# Minibinder substitutions against a PE domain-containing protein from Actinomadura

Target sequence: MTELQVVFRDLMSASKAFHLHGKEFGDLVPKDGPPTPHVNEPTLQQALPKVLQAIGAMHDAVAASMEAHSVKLRRAHDVYQVSEVKNRELIERLAQALSNPDAIQ

Starting binder sequence: KKKKKKKKKKKKKNIEKVKEEIEDYLDPSLKKAEKTFKKIKKSSGGFSDVVDELFKKAKKLYKSAYKALDKIFKAALDN

Computed backbone of the complex, before any changes:
């Protein structure tokens, strides 16, 4: 297996892993944060919901980053696949041109 | 006077219970996050360093979250 074939395989495998497990990670905490417990202290009544909401947003940002990595890896995989096809087609055209009997005429 | 002391002790217990409830929610989330990153790393081959860097950033965010919670609970207990 060539170094390029290993990179090509790793791109797709990594992309699938980030997508699958990024969703699993994102489901661990609600986007609006953990639920706020009832509390009778005025400082906590005002501050606690804001901190919990920020934790939810932070968690969602990490999940979004995992999905963004998945997308970038898939795009890289698709670019490699297209380039390999183009190179193969060029080589086949050159081989055909060199073997064409009509070129003698 | 007796009533004031009993009310202050009850307030302290309630605040500590609320902190514990939130930590009981977040501590399992961090453990599952570690497992999730290990699963991604196993499937990432030559891209495992990217996974490690993302996990390092996620750990910093969780540490910041716990620090913010500790700060507001400390302020509430000092009142």
């Amino acid at each position: 297996m060539t170094e390029l074939q290993v990179v090509f395989r790793d791109l797709m495998s990594a992309s699938k892993a980030f997508h699958l497990h990024g969703k699993e990670f994102g489901d661990l905490v609600p986007k609006d944060g953990p639920p706020t417990p009832h509390v009778n202290e005025p400082t906590l009544q005002q501050a606690l919901p804001k901190v919990l909401q920020a934790i939810g947003a932070m968690h969602d940002a990490v999940a979004a980053s995992m999905e963004a990595h998945s997308v970038k890896l898939r795009r890289a995989h698709d670019v490699y696949q297209v380039s390999e096809v183009k190179n193969r087609e060029l080589i086949e055209r050159l081989a055909q041109a060199l073997s064409n009997p009509d070129a003698i005429q | 006077k007796k009533k004031k002391k009993k009310k202050k002790k009850k307030k302290k217990k309630n605040i500590e219970k609320v902190k514990e409830e939130i930590e009981d929610y977040l501590d399992p989330s961090l453990k599952k996050a570690e497992k999730t990153f290990k699963k991604i790393k196993k499937s990432s081959g030559g891209f495992s360093d990217v996974v490690d860097e993302l996990f390092k950033k996620a750990k910093k965010l969780y540490k910041s979250a716990y620090k913010a919670l500790d700060k507001i609970f400390k302020a509430a207990l000092d009142n």

All structures and binding effects described here were computed, not measured.

## The binder's loop and its flanking helices

The first mutant combined p.Ala33Val and p.Phe47Asn. Binder Ala33, in helix 1, touched target Phe25, while loop residue Phe47 rested against target Asp10, Leu11 and Leu73. Introducing the pair was predicted to lower binding sharply relative to the starting design. Val33 still met Phe25, but Asn47 only grazed Leu11. A small amide probably could not replace the ring on this largely hydrophobic patch, although neither substitution was tested alone.

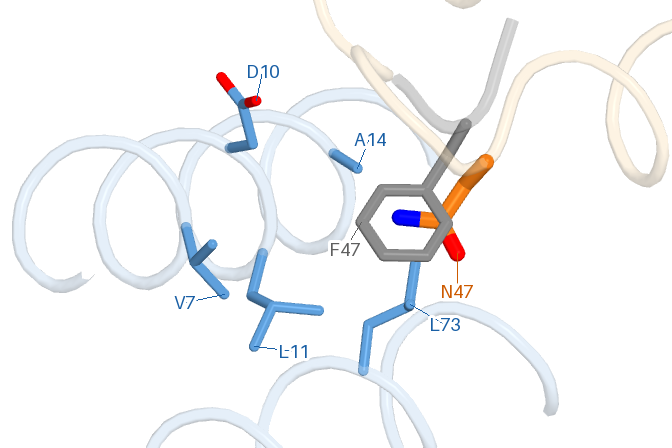
The site of p.Phe47Asn, with the old side chain in gray, the new one in orange, and target Asp10, Leu11 and Leu73 in blue. These views use one predicted model apiece and draw its polar contacts as dashes; the text follows the consensus of the predictions, so the two can differ.

Next came p.Ile15Gln and p.Leu26Ser, both in helix 1. Ile15 contacted target Glu41 and Leu44, and Leu26 contacted target Ile55. For this variant, predicted affinity declined steeply. The complex could not be modelled reliably, so the new contacts were unknown. Making two hydrophobic contact residues polar plausibly undermined the helix's fit.

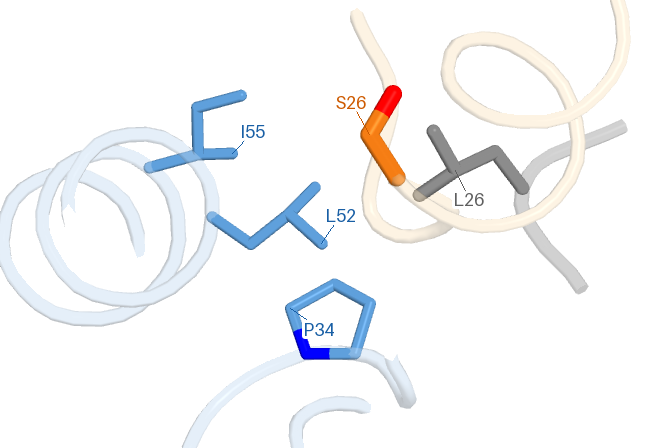
The p.Leu26Ser substitution beside target Pro34, Leu52 and Ile55.

Another mutant carried p.Tyr25Ile, p.Thr36Ile and p.Ala76Ile. In helix 1, Tyr25 lay across target Pro30, Pro34 and Pro35, and Thr36 met target His21 and Phe25. In helix 2, Ala76 touched target Glu41 and Leu44. Its computed affinity, compared with that of the current lead, was much lower. Ile36 extended to target Glu24 and Leu28, but Ile25 kept only Pro34. Ile76 added target Thr43, while binder Ile72 lost target Leu44 and Leu48. Aromatic rings stack well on prolines, so losing the tyrosine may have hurt, as may crowding at position 76.

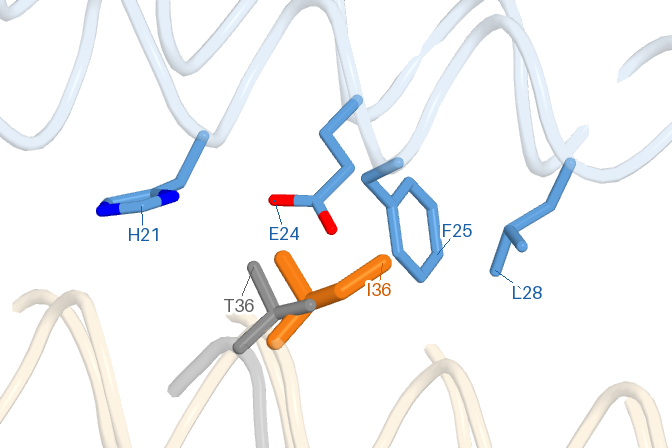
The p.Thr36Ile substitution with target His21, Glu24, Phe25 and Leu28.

## Around the loop and the far end of helix 2

The substitution p.Ser44His changed a residue at the end of helix 1 that only brushed target Asp10, Ala14 and Phe18. In a word, the prediction was neutral, and the lead stayed. His44 hydrogen-bonded to target Ser13 and the Ala14 backbone, but binder Ser43 lost its own backbone bond to Ala14. The gains and losses may have cancelled.

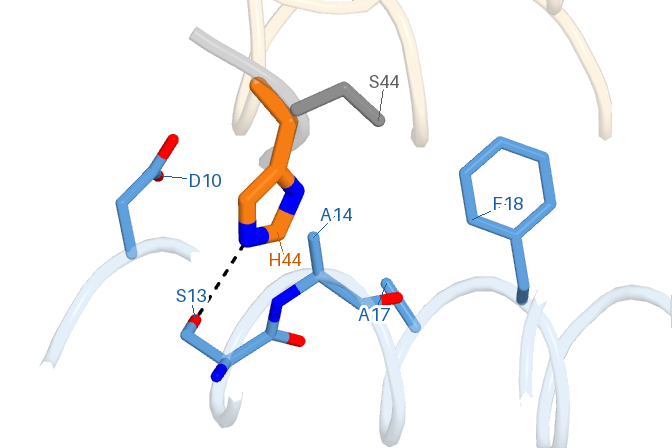
The p.Ser44His substitution near target Asp10, Ser13 and Ala14.

The following mutant paired p.Ile15Trp with p.Phe47Leu, replacing the isoleucine against target Glu41 and Leu44 and the ring against target Asp10, Leu11 and Leu73. Introducing them lowered predicted binding. Trp15 kept the same partners, whereas Leu47 retained only Leu11. Hydrophobicity alone seemed insufficient to span that patch, though the bulky tryptophan could also have contributed.

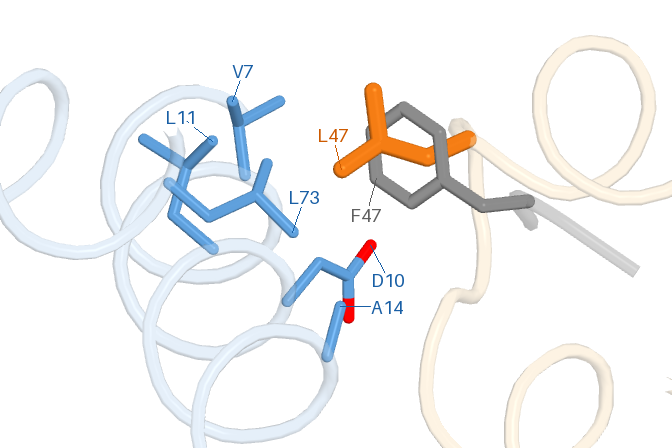
The p.Phe47Leu substitution facing target Asp10, Leu11 and Leu73.

Then p.Lys39Asn, p.Gly45Arg and p.Ala76Trp were combined. Lys39, in helix 1, touched target His21 and formed a salt bridge with target Glu24. Loop residue Gly45 skimmed target Asp10, and Ala76 met target Glu41 and Leu44. Modelled affinity declined markedly. Asn39 lost the salt bridge, Arg45 hardly engaged Asp10, and Trp76 kept only Leu44. Binder Ile72 also lost target Ala47 and Leu48, again suggesting crowding from position 76, but the effects could not be separated.

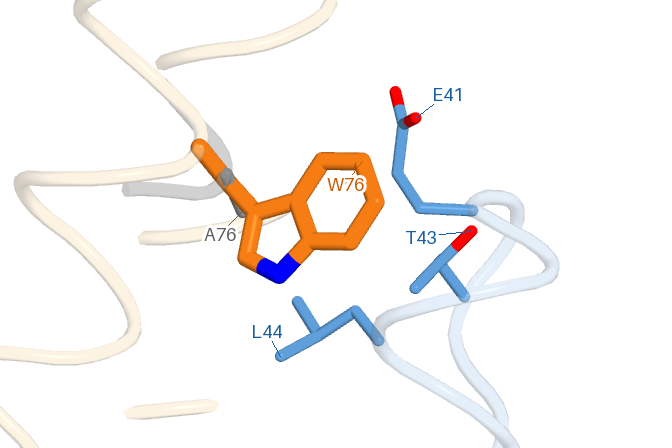
The p.Ala76Trp substitution beside target Glu41, Thr43 and Leu44.

The single substitution p.Ile72Leu altered the helix 2 residue seated against target Leu44, Ala47, Leu48 and Val51. This variant's predicted affinity was higher than the starting design's, and it became the current lead. Leu72 gave up Val51 but kept the rest. Elsewhere, binder Leu26 reached target Pro34, Tyr62 reached target Met58, and Ser29 hydrogen-bonded to the backbone of target Leu28. Leucine branches farther from the backbone and favors helices, which may have let the binder settle more comfortably.

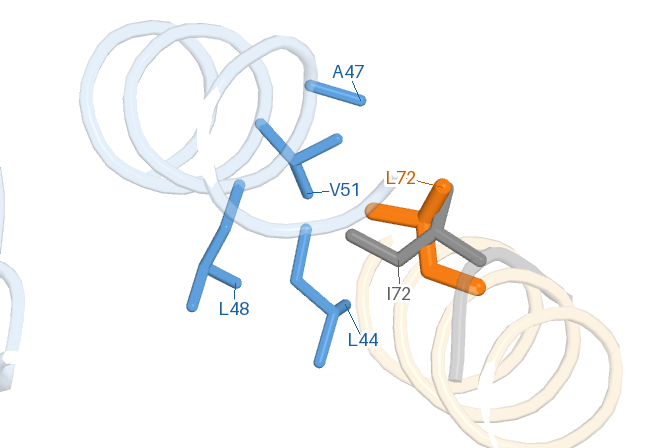
The p.Ile72Leu substitution among target Leu44, Ala47, Leu48 and Val51.

On this background, p.Ser44Arg replaced the serine lying loosely by target Asp10, Ala14 and Phe18. The computed verdict was far worse. Arg44 formed a salt bridge with Asp10 and touched Ala14, yet the recently gained contacts of binder Leu26 and Ser29 disappeared. Since histidine had been tolerated, bulk alone was an unlikely explanation. The long, charged side chain may have shifted helix 1.

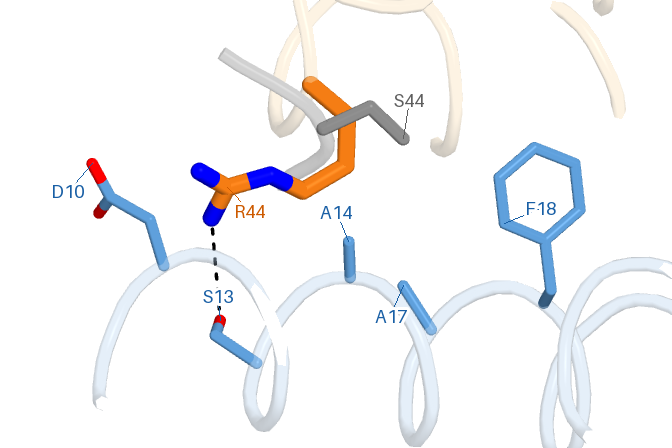
The p.Ser44Arg substitution near target Asp10, Ser13 and Ala14.

## Along the contact face of helix 1

The substitution p.Ile40Val shortened a side chain nestled among target Ala17, Phe18, His21 and Met66. Introducing it was expected to lower binding. Val40 no longer reached Met66, and binder Thr36 lost target Phe25. In this setting, the smaller residue may have left the hydrophobic site underfilled.

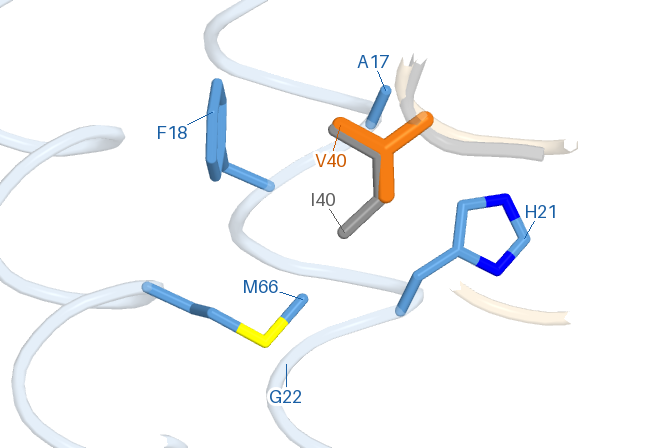
The p.Ile40Val substitution with target Ala17, Phe18, His21 and Met66.

Next, p.Leu26Met changed the residue touching target Pro34 and Ile55. Predicted affinity held steady, and the lead was retained. Met26 kept both partners, suggesting that a similarly sized hydrophobic residue served equally well.

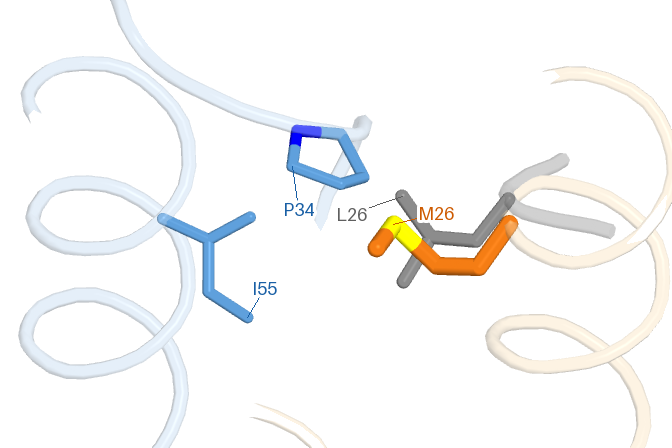
The p.Leu26Met substitution beside target Pro34 and Ile55.

Another mutant joined p.Ile40Val to p.Val51Pro. Ile40 met target Ala17, Phe18, His21 and Met66, and Val51, early in helix 2, also touched Phe18. Computed affinity was about the same as that of the current lead, which stayed. Val40 kept only Phe18 and His21, Pro51 held Phe18, and binder Phe37 gained target Val62. Proline is often tolerated near the start of a helix, and here it apparently offset the cost of valine, perhaps by adjusting the packing.

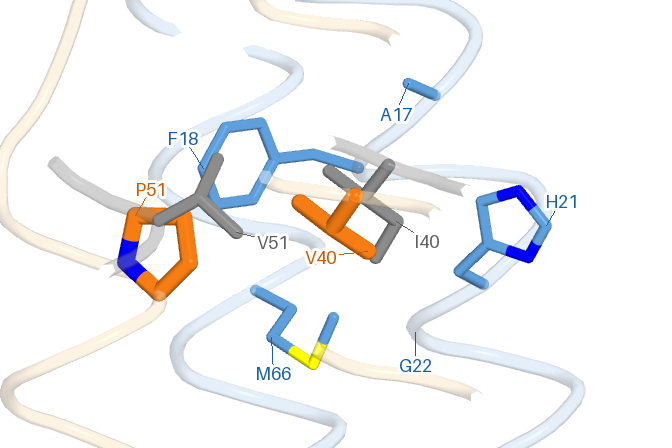
The p.Ile40Val and p.Val51Pro substitutions near target Ala17, Phe18, His21 and Met66.

The pair p.Lys11Met and p.Ile40Leu replaced a helix 1 lysine lying against target Glu41 and the same isoleucine by target Ala17, Phe18, His21 and Met66. In a word, the prediction was better, and this mutant became the current lead. Met11 kept Glu41. Leu40 lost only Met66, so that contact was evidently dispensable. Binder Phe47 gained target Ala14, Val50 gained Phe18, and Asn14 hydrogen-bonded to the backbone of target His38. Leucine's shape may have helped seat the loop region, but neither substitution could be credited separately.

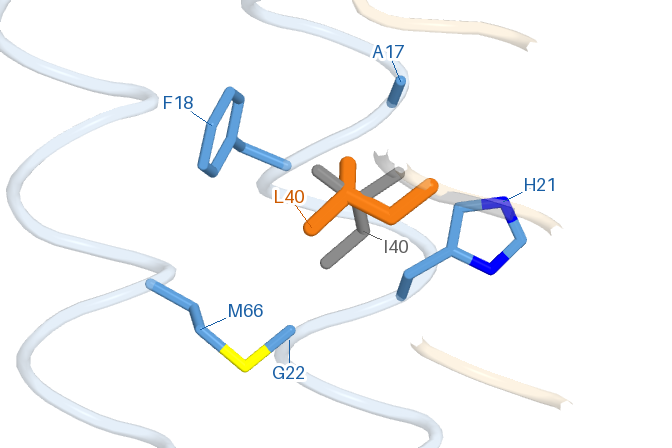
The p.Ile40Leu substitution among target Ala17, Phe18, His21 and Met66.

## Target Ser65, His69 and the surrounding surfaces

The next mutant carried p.Ala33Ser, p.Thr36Ile and p.Leu54Asp. Ala33 touched target Phe25, Thr36 met target His21, Glu24 and Phe25, and Leu54, in helix 2, lay against target Phe18 and His69. Introducing all three raised predicted binding, making this the current lead. Ser33 kept Phe25, and Ile36 added target Leu28. Asp54 hydrogen-bonded to target Ser65 and His69 and contacted Met66. A carboxylate plausibly suited those polar groups better than leucine did. Ile36 had also appeared in a much poorer mutant, so its own contribution remained uncertain.

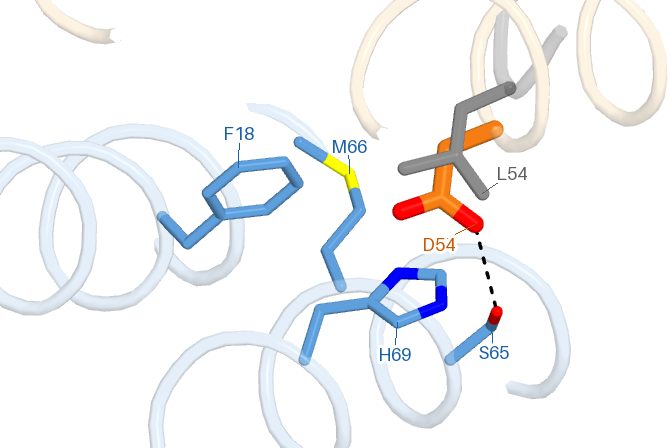
The p.Leu54Asp substitution with target Phe18, Ser65, Met66 and His69.

Then came p.Ser43Ala and p.Ala65Gly. The backbone of Ser43, in helix 1, hydrogen-bonded to target Ser13, and Ala65, in helix 2, touched target Ile55. Modelled affinity held steady, leaving the lead unchanged. Ala43 preserved the bond, which needed no side-chain hydroxyl. Gly65 nearly lost Ile55, suggesting that this small contact mattered little.

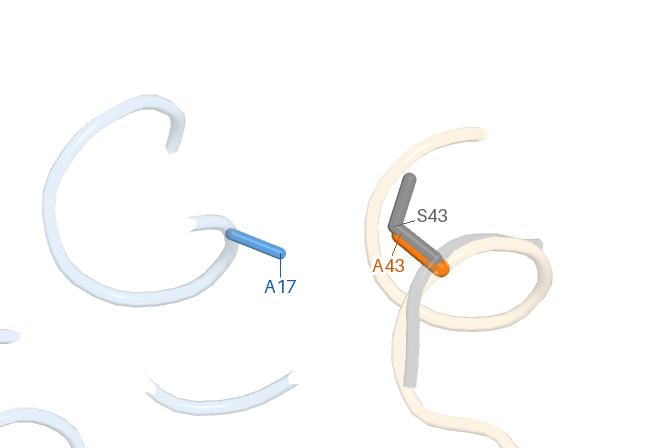
The p.Ser43Ala substitution beside target Ala17.

A further mutant combined p.Val18Ala, p.Val50Leu and p.Lys57Met. Val18, in helix 1, met target Pro37 and Val39. In helix 2, Val50 touched target Phe18 and His69, and Lys57 hydrogen-bonded to target Ser65. Predicted affinity roughly matched that of the current lead, which was kept. Ala18 lost Val39, Leu50 added target Leu73, and Met57 lay against target Val62 and Ser65. Packing gained in one place may have balanced packing lost in another.

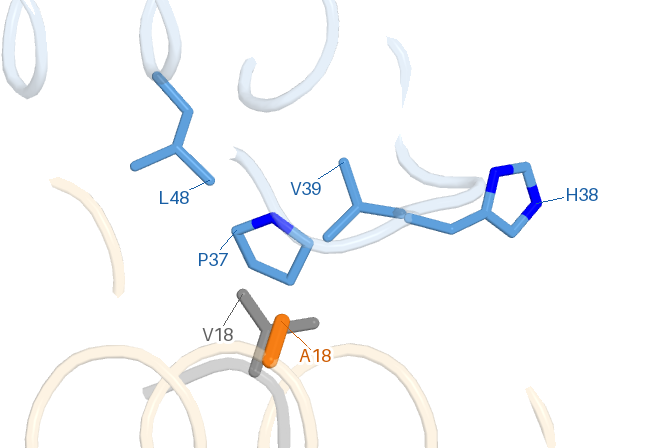
The p.Val18Ala substitution near target Pro37 and Val39.

The substitutions p.Glu21Ala, p.Phe47Ile and p.Val51Thr were made together. Glu21, in helix 1, touched target Pro37, Phe47 covered target Asp10, Leu11, Ala14 and Leu73, and Val51 met target Phe18. The computed verdict was worse. Ala21 and Thr51 scarcely reached their partners, and Ile47 made no lasting contact. Any of these losses could have mattered, but the result again fitted a preference for the ring at position 47.

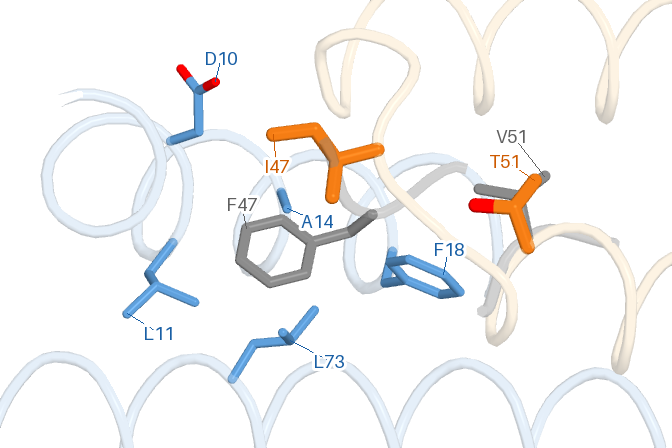
The p.Phe47Ile and p.Val51Thr substitutions by target Leu11, Phe18 and Leu73.

On its own, p.Lys57Met removed the amine that hydrogen-bonded to target Ser65. Introducing it left predicted binding essentially intact, and it was not carried forward. Met57 again rested against target Val62 and Ser65, apparently an even exchange for the hydrogen bond.

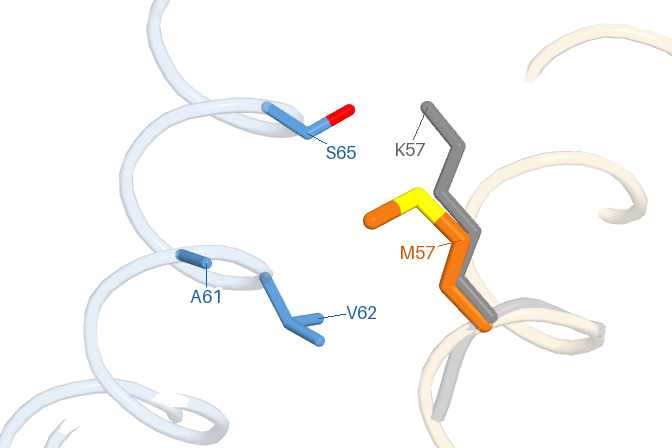
The p.Lys57Met substitution beside target Val62 and Ser65.

## The interface as a whole

The best design carried p.Lys11Met, p.Ala33Ser, p.Thr36Ile, p.Ile40Leu, p.Leu54Asp and p.Ile72Leu. Its interface was modelled with confidence, and its predicted binding was far better than that of the starting design.

Final binder sequence: KKKKKKKKKKMKKNIEKVKEEIEDYLDPSLKKSEKIFKKLKKSSGGFSDVVDEDFKKAKKLYKSAYKALDKLFKAALDN

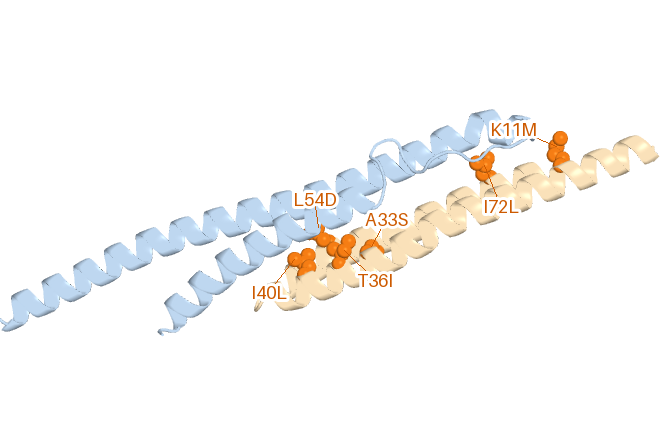
The final complex, with the target in pale blue, the binder in pale orange, and side chains that differ from the start as orange spheres.

The predictions favored a mostly hydrophobic face with a few well-placed polar groups. The clearest gain was binder Leu72 against target Leu44, Ala47 and Leu48. Binder Phe47, over target Leu11 and Leu73, also appeared important: every mutant replacing it fared worse, although each carried other changes. Position 40 suited leucine against target Phe18 and His21, while valine's effect depended on its context.

Evidence from combined substitutions favored binder Asp54 beside target Ser65 and His69, and was consistent with keeping Tyr25 on the target's prolines, Lys39 opposite target Glu24, and a small residue at 76. Binder position 26 accepted leucine or methionine, and position 57 lysine or methionine.

The predictions argued against arginine at binder position 44 and against making positions 15 and 26 polar together. Overall, they favored side chains that fitted without disturbing their neighbors, since an added hydrogen bond or salt bridge did not by itself improve predicted binding.